The target is gamma-glutamylcyclotransferase from Paenibacillaceae.

Target sequence: MYGESGRHTIRVFVYGTLLPGMPNRHIIEPYVRAMQPGRVRGRLLDAGSYPALVLEPAIGLRFVRGNWTDIDADGLPVLDELEEFYGIEEKNDYERVWIRDADEPNHEGWVYVWPTARGYPEAAGDWWPDAASNSRNRS

Starting nanobody, numbered sequentially along the chain: EVQLVESGGGLVQAGGSLRLFCAASGFSVSSYFMAWLRQAPGKRREWVALITPLGRTIYADSVKDRFTISRDNAKNTVSLQMNSLKPEDTAIYFCARVSLKELNLWGQGTQVTVSS

Folding the sequences together gives this model.
Amino acid sequence: MYGESGRHTIRVFVYGTLLPGMPNRHIIEPYVRAMQPGRVRGRLLDAGSYPALVLEPAIGLRFVRGNWTDIDADGLPVLDELEEFYGIEEKNDYERVWIRDADEPNHEGWVYVWPTARGYPEAAGDWWPDAASNSRNRS
Amino acid sequence: EVQLVESGGGLVQAGGSLRLFCAASGFSVSSYFMAWLRQAPGKRREWVALITPLGRTIYADSVKDRFTISRDNAKNTVSLQMNSLKPEDTAIYFCARVSLKELNLWGQGTQVTVSS
């Protein structure tokens, strides 16, 4: 029986609505093969029903928690559609960039980010599920 | 007003087929991720199938190769062809518009009952 031991997964840092229990998780669930917690240097922005990340890898004292999520490579085009990333130097909403974990440098992969904050405030805290829940509780 | 209306549910014997329809108004189905979800009595809502703006389709393992999601842009509808139905497919089926930037929108649902 031929097995593909080299069957490719890709690693994506998930920090928002694609986290377990969050509204859009089901979009990637069929592709997910493994997850582990991590964090990256950056600012977590609150755009209401969804977050964004602005990276601060060289100078940042702020962190954003999320999951390094191994997915089948076939899931990457689906994520690109969802995040409106059409390619390098294209007119994109989120940019897909390569980054390393803030604590575990051997953990690296893709993340969808904004180049700038676009005038949105920072989320309350570093974990979007808590930030989204707190916003709802204040309504 | 933005609205989703499901139809096509009913009673069917195991092994049979049924086709669900979702009529959208107030937006174009071709511009959004569109999905079918289902909820059986006493169970959590589970996702079933999804179609992306570029036409990629994604299925839950439990329905893969039996169900087919499709989209008719001219009629602004999404449909779910369900073949080889099993009693465990019994549920209320919901059509959904899925978006990163907007709250998800759901229809009222349509009941599918599969008898043994």

Every structure and binding effect described here is a computational prediction, not a measurement.

## Round 1: P53Q

Say we engineer P53Q into the binder's CDR2. Is the prediction a gain, a loss, or no real change in binding? A gain.

P53 only grazes target E81, whereas Q53 hydrogen-bonds to it through the backbone. Proline has no backbone NH to donate, so its removal may matter more than the choice of glutamine. This variant becomes the incumbent, the best design so far and the base for the next replacement.

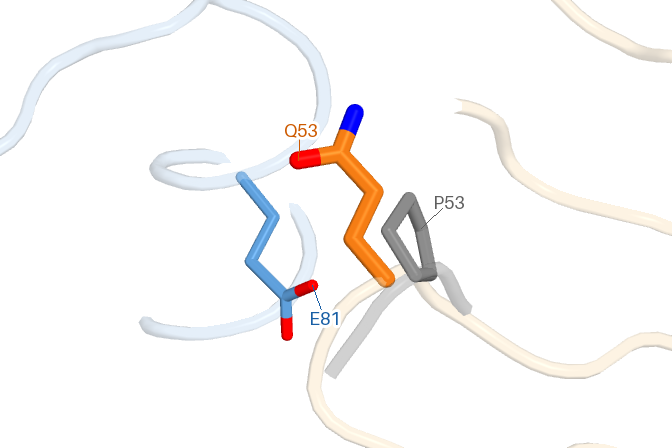
P53Q beside target E81, with the old side chain in gray, the new one in orange and target residues in blue. In every panel, a dashed line is a polar contact in that particular model; a bond that most other predictions lack is treated as absent in the text.

## Round 2: T52H

Should we worry that T52H, in CDR2, might wreck binding? Yes, binding is predicted to worsen greatly.

T52 rests against target V78 and E81 and hydrogen-bonds to E81. With histidine, the binder cannot be placed on the target with confidence, so there are no reliable new contacts to compare. The ring may be too bulky for the space threonine fills. The incumbent keeps T52.

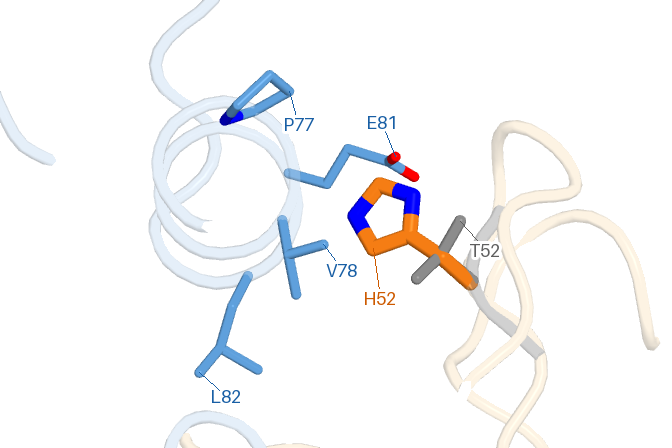
T52H, with the variant laid onto the earlier design's pose, near target P77, V78, E81 and L82.

## Round 3: N104H

Might the N104H variant, changed in CDR3, be expected to bind more poorly? No; it should bind better.

N104 has no lasting contact with the target. H104 lies against target P23 and hydrogen-bonds to N24, plausibly because its ring offers both a flat face and polar nitrogens. Meanwhile, binder W47 picks up contact with target P30 and loses a hydrogen bond to H26. N104H joins P53Q in the incumbent.

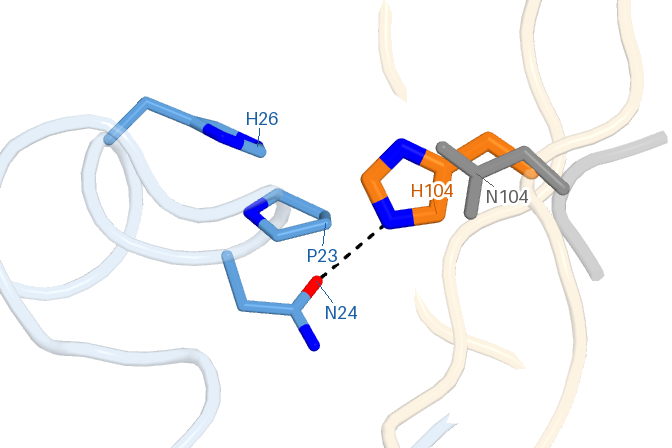
N104H with target P23, N24 and H26.

## Round 4: S99Q

What is the expected affinity change for S99Q, in CDR3? A large decrease.

S99 just brushes target N24 and L82, and Q99 finds no stable partner. Its neighbour L100 loses its packing against target L82, E83 and Y94, which suggests that the larger side chain rearranges the loop. New contacts from binder K101 to target N24 and E83, and from binder I58 to target I27, apparently fail to compensate. S99 stays.

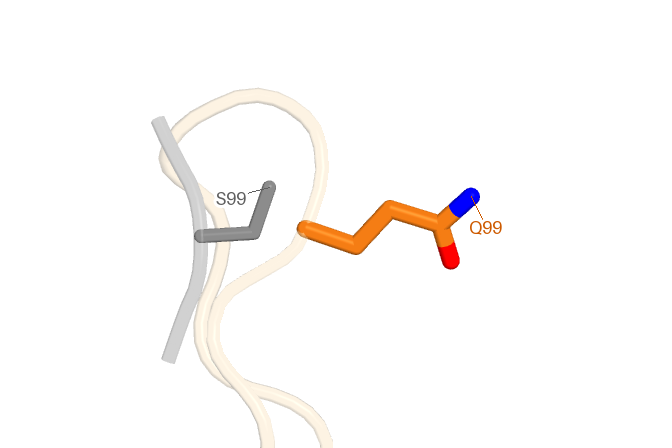
S99Q, with no target residue close enough to be drawn.

## Round 5: R56Y

Suppose we build R56Y into CDR2. Do we predict a gain, a loss, or no real change in binding? A loss.

R56 leans on target P77 and forms a salt bridge with E81. Tyrosine keeps P77 and adds V78, but gives up the salt bridge. The charge pair seems to be worth more than the extra nonpolar contact, and the incumbent retains arginine.

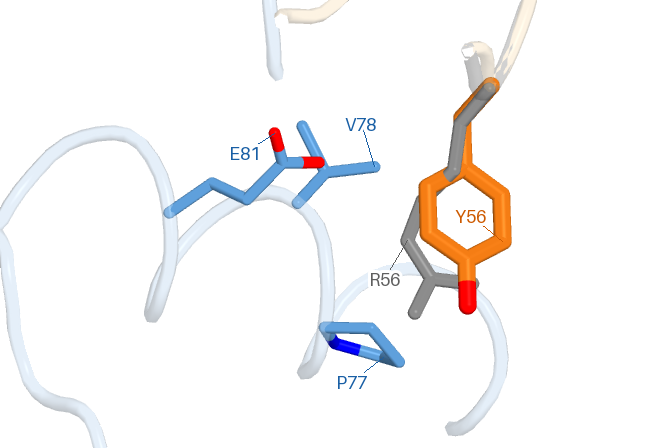
R56Y with target P77, V78 and E81.

## Round 6: S99G

Is there reason to fear that S99G, in CDR3, will hurt binding? Yes, the prediction is much weaker binding.

Glycine skims target N24 and L82 just as serine does, so the contacts do not explain the drop. Since both a larger and a smaller residue fare badly, serine may help hold the loop in shape. The replacement is dropped.

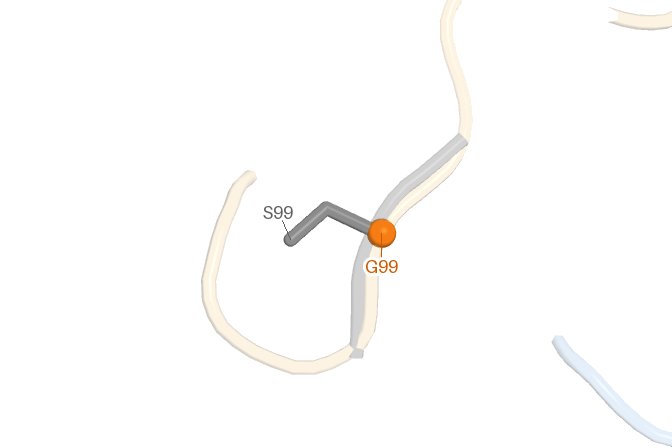
S99G, where no target residue lies near enough to be shown.

## Round 7: F33N

Would we expect F33N, in CDR1, to bind the target more poorly? Yes, far poorer binding is expected.

F33 covers target I27, E81 and L82, a largely nonpolar patch. With asparagine, no trustworthy model of the complex emerges. A small polar amide is probably a poor substitute for an aromatic ring against isoleucine and leucine. The incumbent keeps F33.

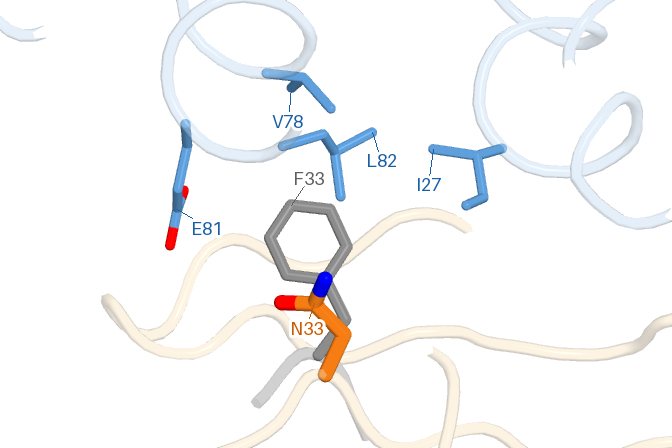
F33N with target I27, V78, E81 and L82.

## Round 8: L100F

How is affinity expected to change with L100F, in CDR3? It falls sharply.

L100 nestles against target L82, E83 and Y94. Phenylalanine keeps all three and also reaches Y50, so lost contacts cannot account for the result. The wide, rigid ring may fit this spot less comfortably than leucine, even while touching more of it. L100 remains.

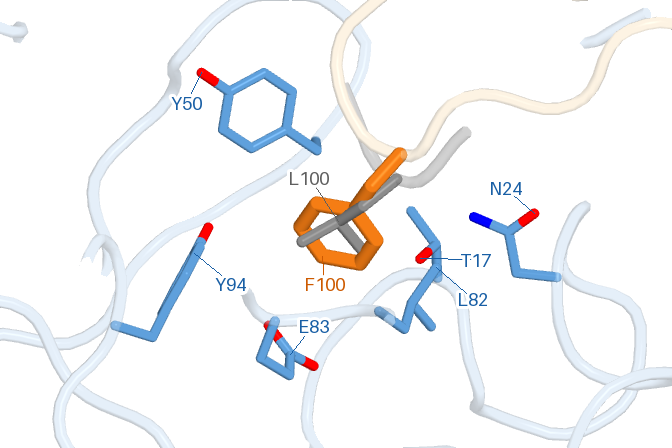
L100F among target T17, N24, Y50, L82, E83 and Y94.

## Round 9: I58V

Say we put I58V into CDR2. Gain, loss, or no real change in predicted binding? No real change.

Isoleucine and valine both sit against target P30, Y31 and V78. Isoleucine's extra carbon therefore seems to contribute little. With no clear advantage to the replacement, the incumbent is unchanged.

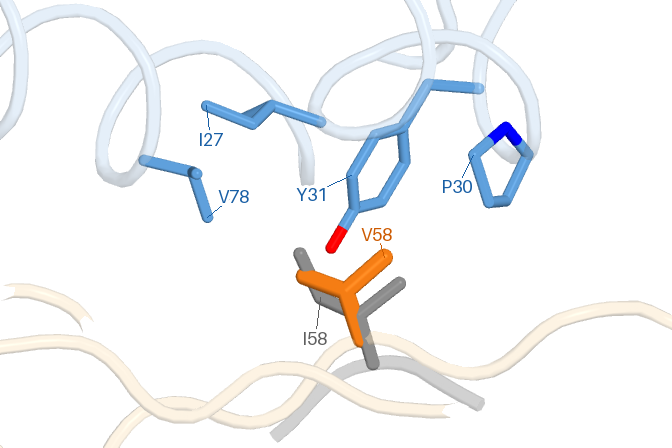
I58V with target I27, P30, Y31 and V78.

## Round 10: L100M

Should we be concerned that L100M, in CDR3, might spoil binding? Yes, binding is predicted to worsen.

Methionine keeps leucine's contact with target L82 and gains Y50, but lets go of E83 and Y94. Both side chains are hydrophobic, so the difference probably lies in shape: a flexible, unbranched chain may settle less snugly here. The incumbent keeps leucine.

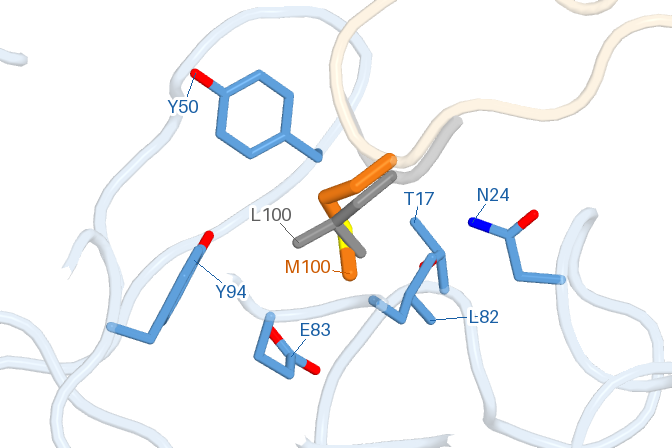
L100M among target T17, N24, Y50, L82, E83 and Y94.

## Round 11: R56E

Might R56E, in CDR2, be expected to weaken binding? Yes, and by a wide margin.

Arginine's packing against target P77 and its salt bridge to E81 both disappear, and E56 holds no consistent contact. A negative charge is likely repelled by E81. This fits a preference for positive charge, with neutral tyrosine faring worse than arginine and glutamate worse still. R56 stays.

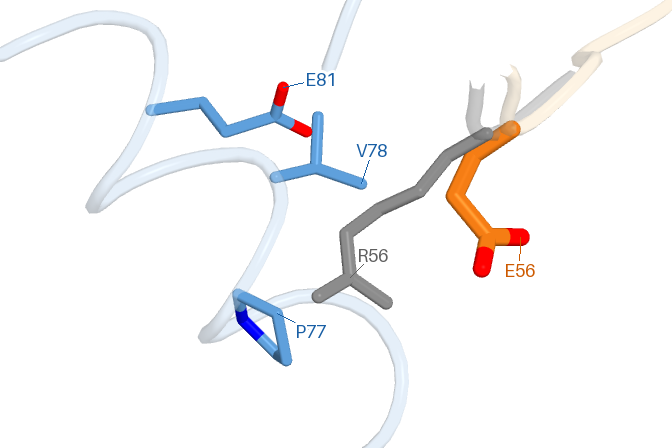
R56E with target P77, V78 and E81.

## Round 12: Q53F

What affinity change is expected for Q53F, in CDR2? None to speak of.

Phenylalanine preserves the backbone hydrogen bond to target E81 and adds some packing against that residue. Two very different side chains perform alike, supporting the idea that the earlier gain comes from freeing the backbone of proline. Q53 remains in the incumbent.

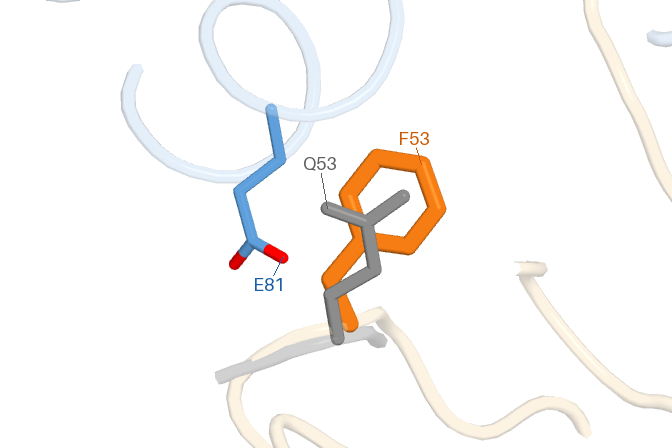
Q53F beside target E81.

## Round 13: I58S

Suppose we introduce I58S in CDR2. Does predicted binding show a gain, a loss, or no real change? A gain.

I58 touches target P30, Y31 and V78, while serine touches only P30. Other binder residues shift: R56 now meets target V78, V98 in CDR3 meets H26 and I27, and W47 leaves P30. Shrinking position 58 further than valine does may let the binder settle differently against these helices. I58S is carried into the incumbent.

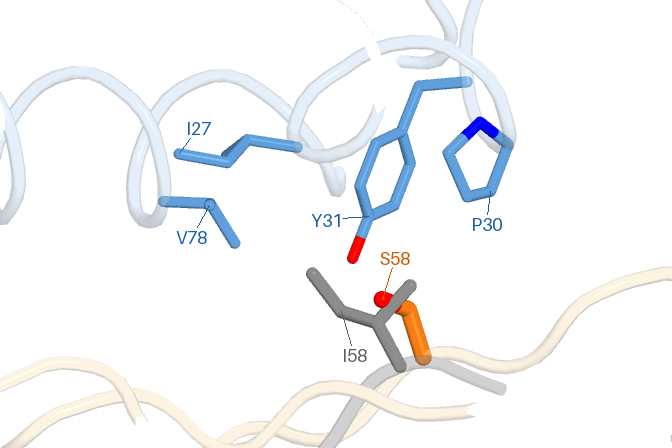
I58S with target I27, P30, Y31 and V78.

## Round 14: L100R

Need we worry that L100R, in CDR3, will damage binding? Yes, weaker binding is predicted.

Arginine retains leucine's contacts with target L82, E83 and Y94 and adds a salt bridge to E83. Binder H104 gains a hydrogen bond to the backbone of target P23, and binder K101 no longer sits near the like-charged target R118. These changes look favorable and leave the loss unexplained. Together with phenylalanine and methionine, the result suggests a site that prefers leucine's compact, branched shape. L100 stays.

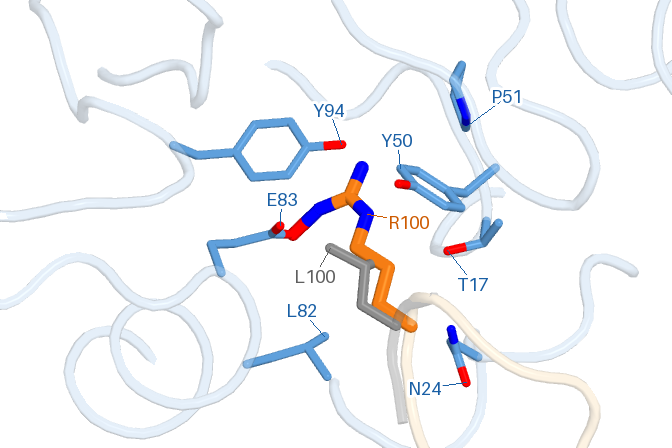
L100R among target T17, N24, Y50, P51, L82, E83 and Y94.

## Round 15: T52S

Might the T52S variant, changed in CDR2, bind more poorly? Yes, poorer binding is expected.

Serine keeps the hydrogen bond to target E81 but loses threonine's packing against V78 and E81. Binder V98 also loses touch with target H26. Threonine's methyl group seems to fill a space that serine leaves empty and histidine overcrowds. The incumbent keeps T52.

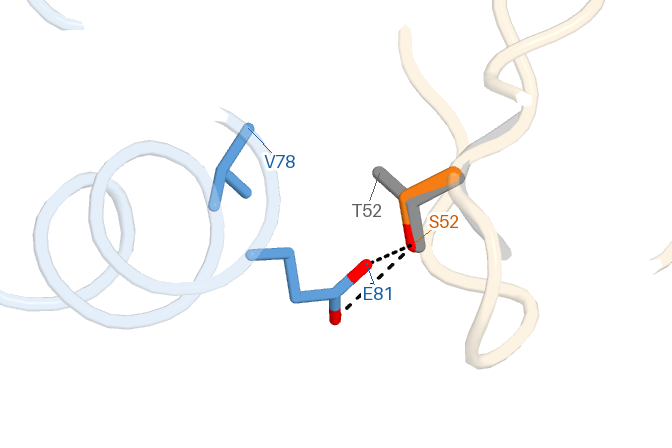
T52S with target V78 and E81.

## What the target wants

The best design is the incumbent from round 13, carrying P53Q, N104H and I58S. It is predicted to bind far better than the starting nanobody, and its interface is modelled with confidence.

Final sequence: EVQLVESGGGLVQAGGSLRLFCAASGFSVSSYFMAWLRQAPGKRREWVALITQLGRTSYADSVKDRFTISRDNAKNTVSLQMNSLKPEDTAIYFCARVSLKELHLWGQGTQVTVSS

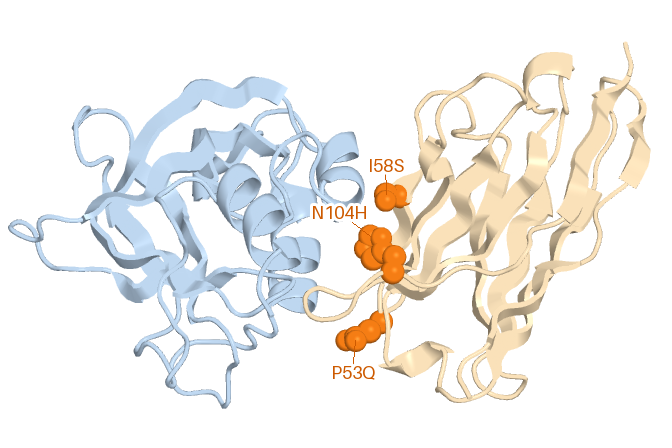
The whole final complex, with the target in pale blue, the binder in pale orange and the side chains that differ from the start as orange spheres.

The predictions favor a CDR2 that surrounds target E81. Binder T52 supplies a hydroxyl and a methyl, positions 53 and 54 supply backbone hydrogen bonds, and R56 supplies a positive charge. Glutamine and phenylalanine serve about equally at 53.

For nonpolar packing, they favor aromatic F33 over target I27, V78, E81 and L82, and branched L100 against target L82, E83 and Y94. They also favor small serines at binder positions 58 and 99, and histidine at 104 beside target P23 and N24. Binder W47, L50 and V98 cover target H26 and I27, while binder K101 meets target S49 and Y50 and forms a salt bridge with D93, but no replacements test these four positions.

The predictions argue against histidine or serine at binder position 52, proline at 53, loss or reversal of the charge at 56, a small polar residue at 33, glutamine or glycine at 99, and phenylalanine, methionine or arginine at 100. On this surface, fit appears to matter more than simply touching more of the target.